Changing a minibinder against a Streptomyces RelE/ParE toxin

The target, a type II toxin-antitoxin system RelE/ParE family toxin from Streptomyces: MTYEIIWEPEALAQAERFAKEDPAGVRQVFTAVDHLADDPRPDGAFGSADVLRIHVGVYRVMYEISDQQVRVSVIHLGRVR

The starting design, an 84-residue helical minibinder: EESLKELLKRFKRKVSEIDDPEDKFDLVIDFLRQLARASKDDEKLSKKIEKIFRPVYRVLDSDEPEEYSKAQVKIFERIAELIR

Folding the sequences together gives this model.
Amino acid sequence: MTYEIIWEPEALAQAERFAKEDPAGVRQVFTAVDHLADDPRPDGAFGSADVLRIHVGVYRVMYEISDQQVRVSVIHLGRVR
Amino acid sequence: EESLKELLKRFKRKVSEIDDPEDKFDLVIDFLRQLARASKDDEKLSKKIEKIFRPVYRVLDSDEPEEYSKAQVKIFERIAELIR
Repeated sequence: MTYEIIWEPEALAQAERFAKEDPAGVRQVFTAVDHLADDPRPDGAFGSADVLRIHVGVYRVMYEISDQQVRVSVIHLGRVR
Repeated sequence: EESLKELLKRFKRKVSEIDDPEDKFDLVIDFLRQLARASKDDEKLSKKIEKIFRPVYRVLDSDEPEEYSKAQVKIFERIAELIR
């Protein structure tokens, strides 16, 4: 089953900000998020049943799953200092 | 339909049963997402919930688990204030 990937505006703005300094790292974030469409609960994800986080290098991607709408919403993108 | 006060009581109880600070914080995040969904038609409430979420993101960007416990207390205080 393929989930629709939605980037909430704040999360996308954070990705754009980080991409100015680290375009390659942010590309890896987009690649990892695209994989969530086919596997929204991968082994590396942690959190609750419906709100999860994955690590992509120094980045933390927080997302919410709606199985009813078949949707993954990226709600926060952060970076470990 | 569960009231916001009853929802808060249920999540406080669940959090108190967990010892791991990161797992406790995960339940707090789940609760905040439920609040956000319940408030989507109320612009004033939605803005208040966004302000509560800001400390959550700051803690999530940290590698220090002790910060989860400190942030949990502040977040519950803000939620309780919101529901009064």

The site of interest on the target spans strand residues V51, R53, H55, R60, M62, E64, I75, H76 and G78, with loop residues E8, F46, G47, S48, D50, R79, V80 and R81. All structures and binding effects here come from computation, and none has been measured. Each round changes the working design, the best binder so far, which at the outset has no reliable placement on the target.

Round 1 tries Y68K, swapping an aromatic ring in the binder's fourth helix for a flexible positive chain. Y68 has no known partner. I'd call Y68K a predicted loser for binding the target. The placement stays uncertain, so contacts cannot explain the result.

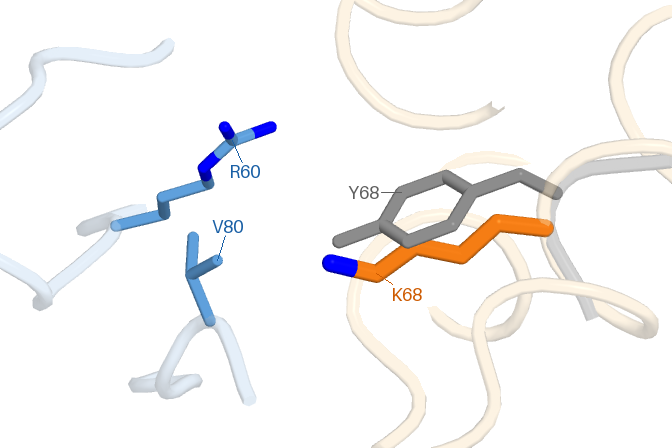
Y68K with target R60 and V80, the old binder laid onto the new pose, showing the old side chain in gray, the new in orange and target residues in blue. Each close-up shows one of several predicted models, with close polar atoms joined by dashes; the text counts only contacts that most of the models share.

Round 2 lengthens an acidic loop residue with D63E. No contact can be assigned to D63. Predicted affinity for the target after D63E: reduced. The longer acid brings no dependable docking, and the start is retained.

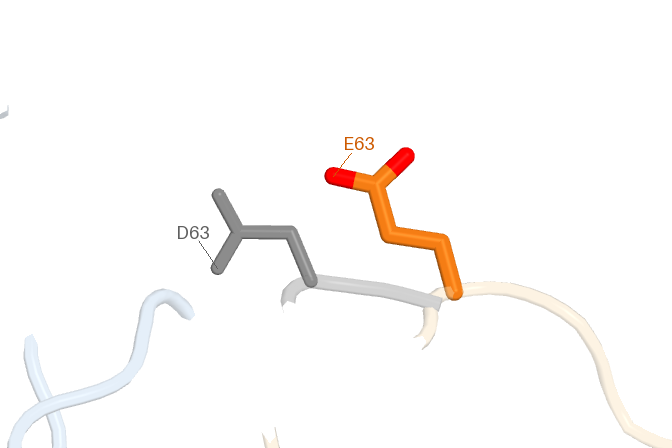
D63E, the old binder laid onto the new pose, with no target residue near enough to draw.

Round 3 pairs E22L in the second helix with L60A in the third, both at positions without established contacts. According to the prediction, the pair makes the binder worse at holding the target. Hydrophobic bulk is added in one place and trimmed in another, and the effects cannot be separated.

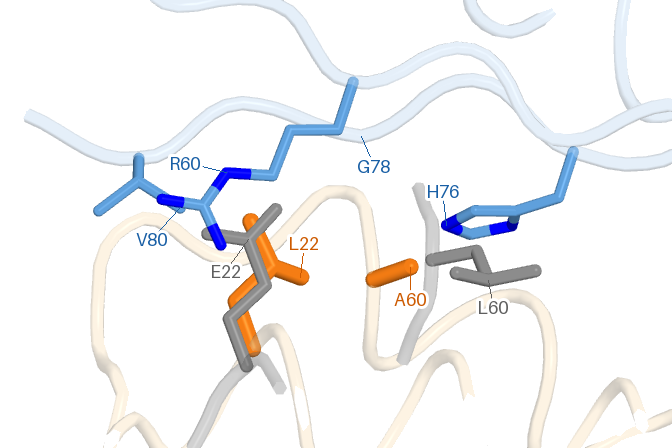
E22L and L60A with target R60, H76, G78 and V80, the old binder laid onto the new pose.

Round 4 takes two charges off the second helix with D30G and R37Y. What D30 and R37 touch is unresolved. If these go ahead, the working design is expected to remain the better binder. Glycine tends to loosen helices, which may contribute, but there is no trustworthy complex to check.

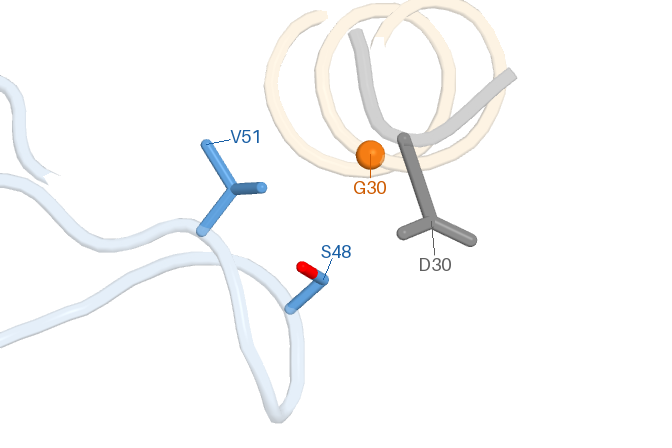
D30G with target S48 and V51.

Round 5 makes two mild swaps in the same helix, E22Q and R33K, where neither original has a defined partner. With them, the modelled binder holds the target less firmly. Neutralizing the acid while keeping the base positive leaves the docking unsettled.

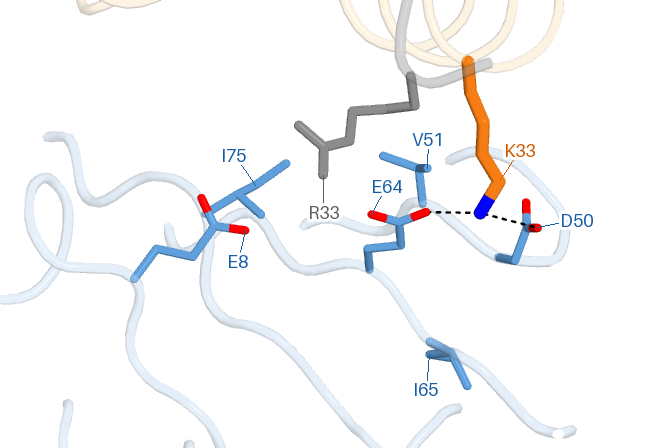
R33K with target E8, D50, V51, E64 and I75.

Round 6 works on the third helix, enlarging a ring with Y57W and adding a charge with L60K. The old contacts are unknown. Adding these to the binder is predicted to make binding weaker. No credible interface emerges to show why.

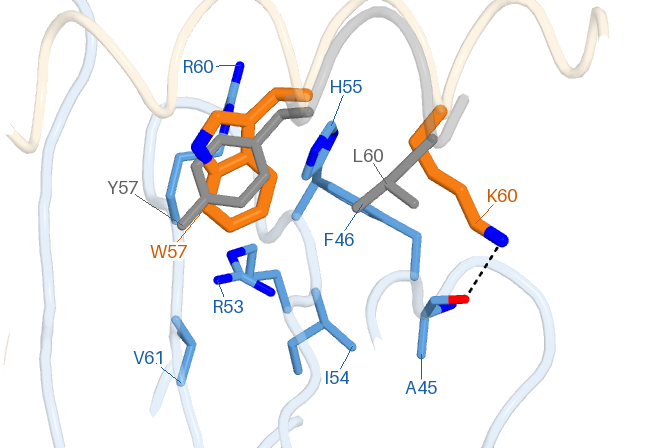
Y57W and L60K with target F46, R53, H55 and R60, the old binder laid onto the new pose.

Round 7 combines D30G with L60Q, a polar replacement for leucine. Neither old side chain can be placed against the target. I'd call this pair a loser for predicted binding. The complex is still undefined, and neither change can be singled out.

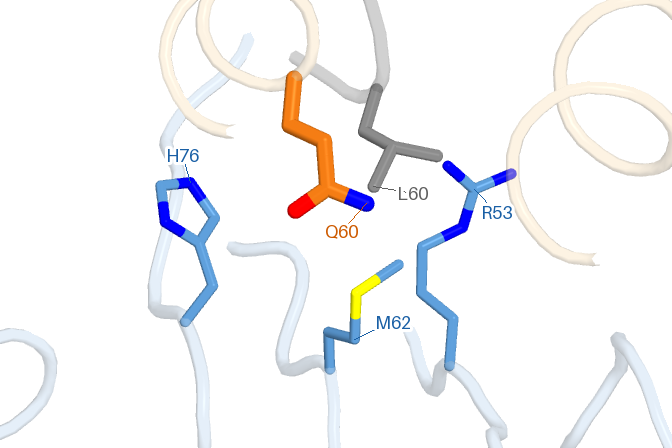
L60Q with target R53, M62 and H76.

Round 8 removes opposite charges from the second and third helices through R33T and D61A. Neither R33 nor D61 has an identified partner. Computed affinity after the pair: reduced. Net charge is preserved, and the uncertain placement offers no explanation.

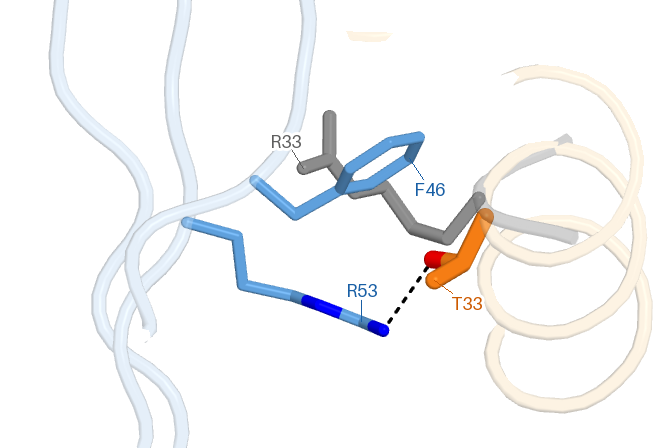
R33T with target F46 and R53, the old binder laid onto the new pose.

Round 9 tests D61N alone, keeping the shape of the unplaced aspartate but dropping its charge. According to the prediction, D61N makes the binder worse at holding the target. The charge may be useful, though no reliable contact shows how.

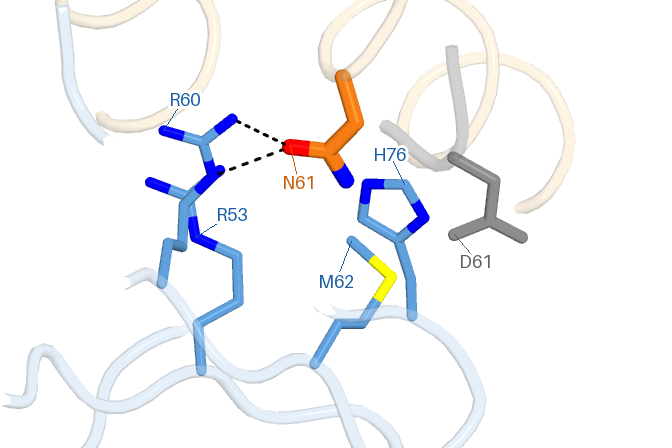
D61N with target R53, R60, M62 and H76.

Round 10 lengthens one acid with D30E and reverses another's charge with D61K. Their original contacts remain unclear. If both go ahead, the working design is predicted to hold the target better than the variant. Docking is again unresolved, although the loss fits a preference for an acid at binder position 61.

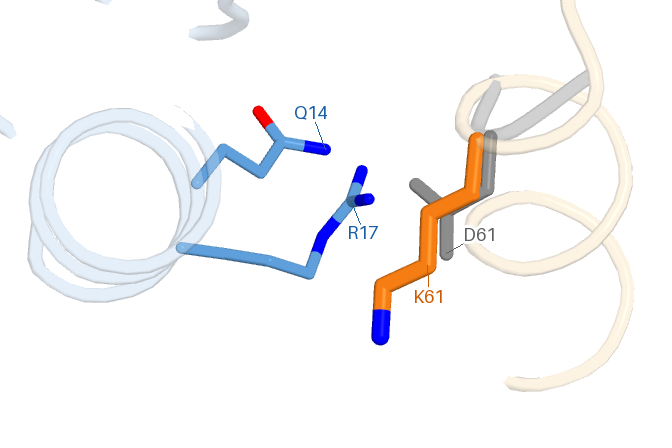
D61K with target Q14 and R17.

Round 11 couples D30G with L60E, moving a negative charge from the second helix to the third. Neither starting residue has a settled neighbor on the target. With this pair, the binder's computed hold is less firm. Contacts give no reason, and the starting sequence remains the working design.

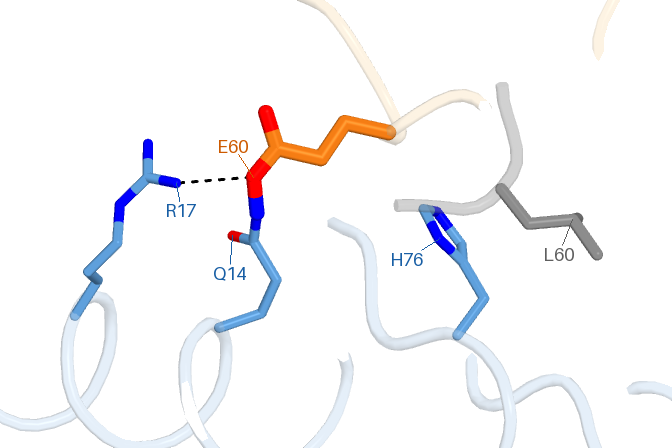
L60E with target Q14, R17 and H76.

Round 12 tries D26V, replacing a second-helix acid of unknown contacts with a small, branched hydrocarbon. Adding D26V is predicted to make binding much tighter. The binder now takes a definite position, with V26 nestled against target F46, V51 and R53. The ring, the valine and the arginine's hydrocarbon stem probably form a patch that welcomes a nonpolar group, whereas aspartate would be costly to strip of water there. D26V is carried forward.

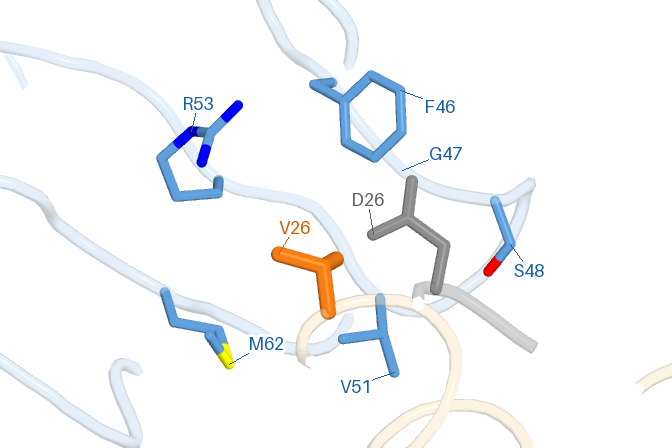
D26V with target F46, G47, S48, V51, R53 and M62.

Round 13 brings E1S at the binder's tip and D30A one helical turn from V26. E1 has no lasting contact. D30 hydrogen-bonds to target S48 and rests on V51, but also lies near the like-charged target D50. I'd call the pair a big predicted winner for binding the target. S1 stays free, while A30 keeps the V51 contact. Binder F11, L27 and L60 newly meet target S48, F46 and R60, respectively. Relief of the repulsion probably outweighs the lost hydrogen bond, although D30A is not tested alone. D30G also removed this charge and lost, but always alongside another change, without V26, and with a residue less suited to helices. E1S and D30A both stay.

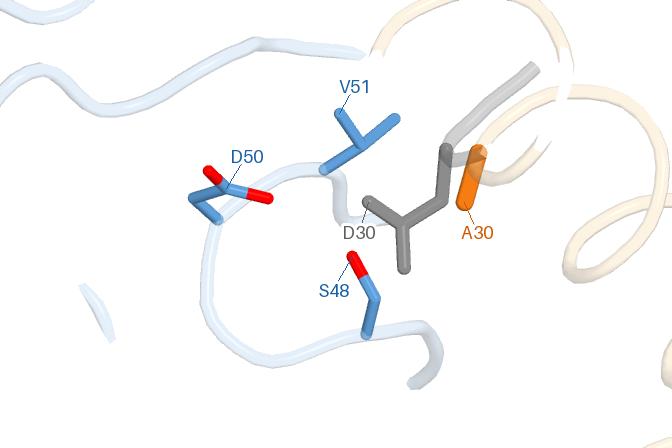
D30A with target S48, D50 and V51.

Round 14 reverses a charge in the second helix with D23K. D23 lies against target F46 and forms a salt bridge with target R53. Predicted affinity after D23K: sharply reduced. K23 still reaches F46, but the bridge is gone, as is the one from binder E22 to target R60. Binder F11 and I18 leave target S48 and F46, and fresh contacts by binder E22, V26 and L27 along the target's F46 to S48 loop do not compensate. A positive group beside the arginine probably turns attraction into repulsion and shifts the helix.

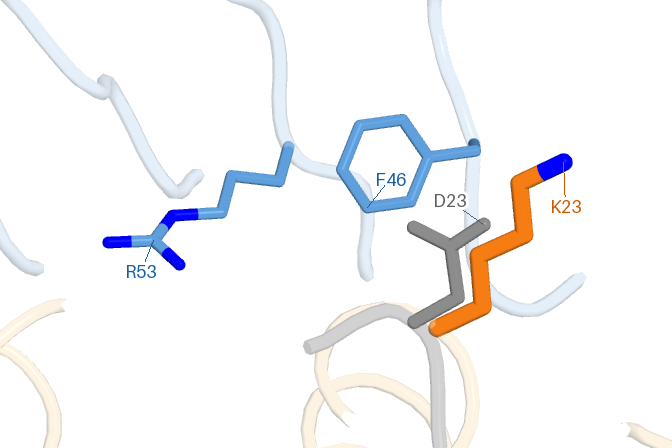
D23K with target F46 and R53.

Round 15 combines L27Y in the second helix with D63E in the loop. L27 sits against target F46 and G47. D63 makes a salt bridge with target R60, leans on V80 and hydrogen-bonds to the R81 backbone. According to the prediction, the pair makes the binder worse at holding the target. Y27 keeps leucine's contacts, reaches target S48 and hydrogen-bonds to the G47 backbone, while E63 only grazes R81. Other contacts appear, including a hydrogen bond from binder Y68 to target R60, but binder F11, I18 and R33 lose target S48, F46 and V51. The larger ring may displace its neighbors, though D63E, which lost alone in round 2, could be responsible. Neither is kept.

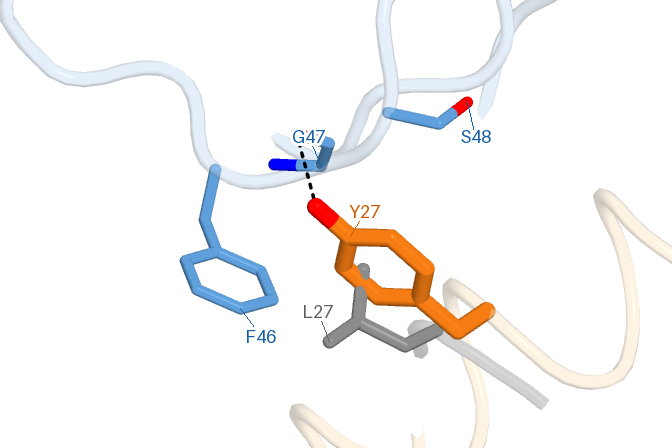
L27Y with target F46, G47 and S48.

Round 16 tries D63G, removing the loop side chain of the residue that engages target R60, V80 and R81. If D63G goes ahead, the working design is predicted to be roughly matched as a binder. G63 merely brushes V80. Binder L60 trades its contacts with target R60 for M62, and binder F11 leaves target S48. The interactions of D63 seem dispensable, perhaps because a flexible, exposed loop gains little from them. The working design keeps D63.

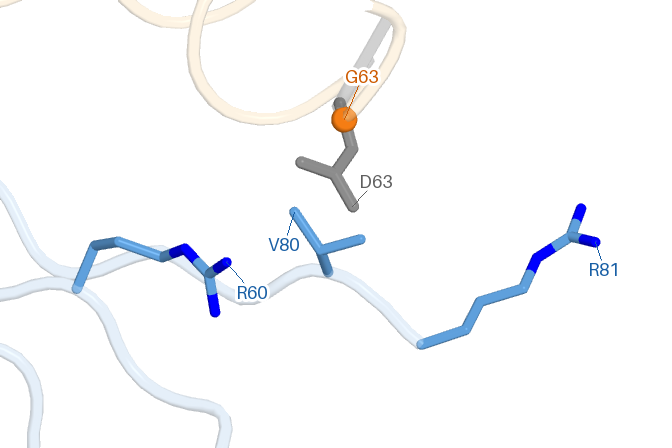
D63G with target R60, V80 and R81.

Round 17 removes a hydroxyl in the third helix with Y57F and revisits Y68K. Y57 rests on target H76, and Y68 only skims target R60. With both changes, the modelled binder holds the target more firmly. F57 now meets target I75 as well as H76, and K68 has no persistent partner. Binder L60 gains target M62, while binder D63 gives up its bridge to target R60. A plain ring plausibly fits better beside the nonpolar isoleucine. Y68K lost alone in round 1, but on a binder with no settled placement, so the credit cannot be divided. Both changes are carried forward.

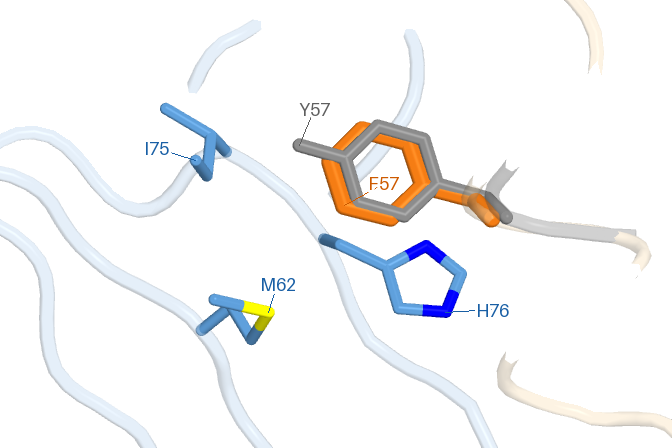
Y57F with target M62, I75 and H76.

Round 18 pairs D23Q with K51A in the binder's third helix. D23 touches target F46 and bridges to R53, while K51 has no regular contact. Adding the pair is predicted to make binding much weaker. Q23 keeps F46 but loses the bridge, and A51 stays clear of the target. As in round 14, binder F11 and I18 lose their partners and E22 shifts toward target F46. K51A is not isolated, but the resemblance suggests that losing the acid is costly even without reversing its charge. Neither change stays.

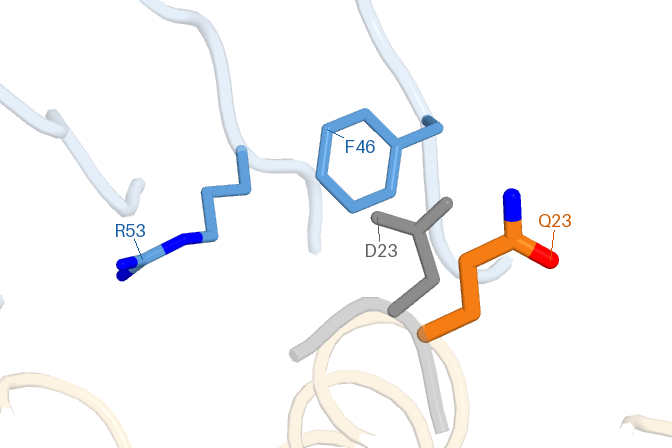
D23Q with target F46 and R53.

The best design overall comes from round 17 and carries E1S, D26V, D30A, Y57F and Y68K. It is predicted to bind far better than the start, with a confidently modelled interface.

Its sequence: SESLKELLKRFKRKVSEIDDPEDKFVLVIAFLRQLARASKDDEKLSKKIEKIFRPVFRVLDSDEPEEKSKAQVKIFERIAELIR

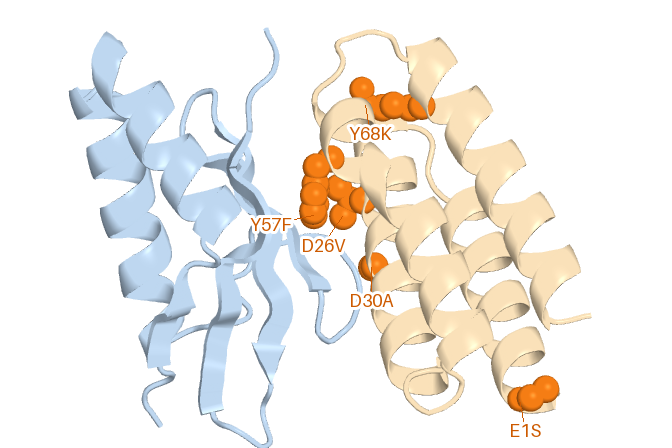
The whole final complex, with the target pale blue, the binder pale orange and side chains that differ from the start as orange spheres.

For this target, the predictions favor a nonpolar core with matched charges around it. The binder's second helix carries most of the interface: a compact hydrophobe at 26 against target F46 and R53, leucine at 27 against F46 and G47, isoleucine at 29 against M62, and a small uncharged residue at 30 against V51. Binder F11 and I18 flank the target's F46 to S48 loop. From the third helix, F57 covers target I75 and H76, and L60 meets target R60 and M62.

Acids belong opposite the target's arginines, most clearly binder D23 at R53. Binder E22 bridges to R53 and R60 and hydrogen-bonds to H55, while binder D61 bridges to R60 and hydrogen-bonds to H76. On the acidic side, binder R33 pairs with target E8 and E64, and binder R37 with target D50 and E64. Apart from D23, these charge pairs rest mainly on the final model, since their replacements were tried only before the binder had a settled placement.

The predictions argue against an acid at binder position 26 and probably at 30, against losing the acid at 23, and more tentatively against a bulky ring at 27. Position 63 tolerates glycine, though both variants with glutamate there fared worse.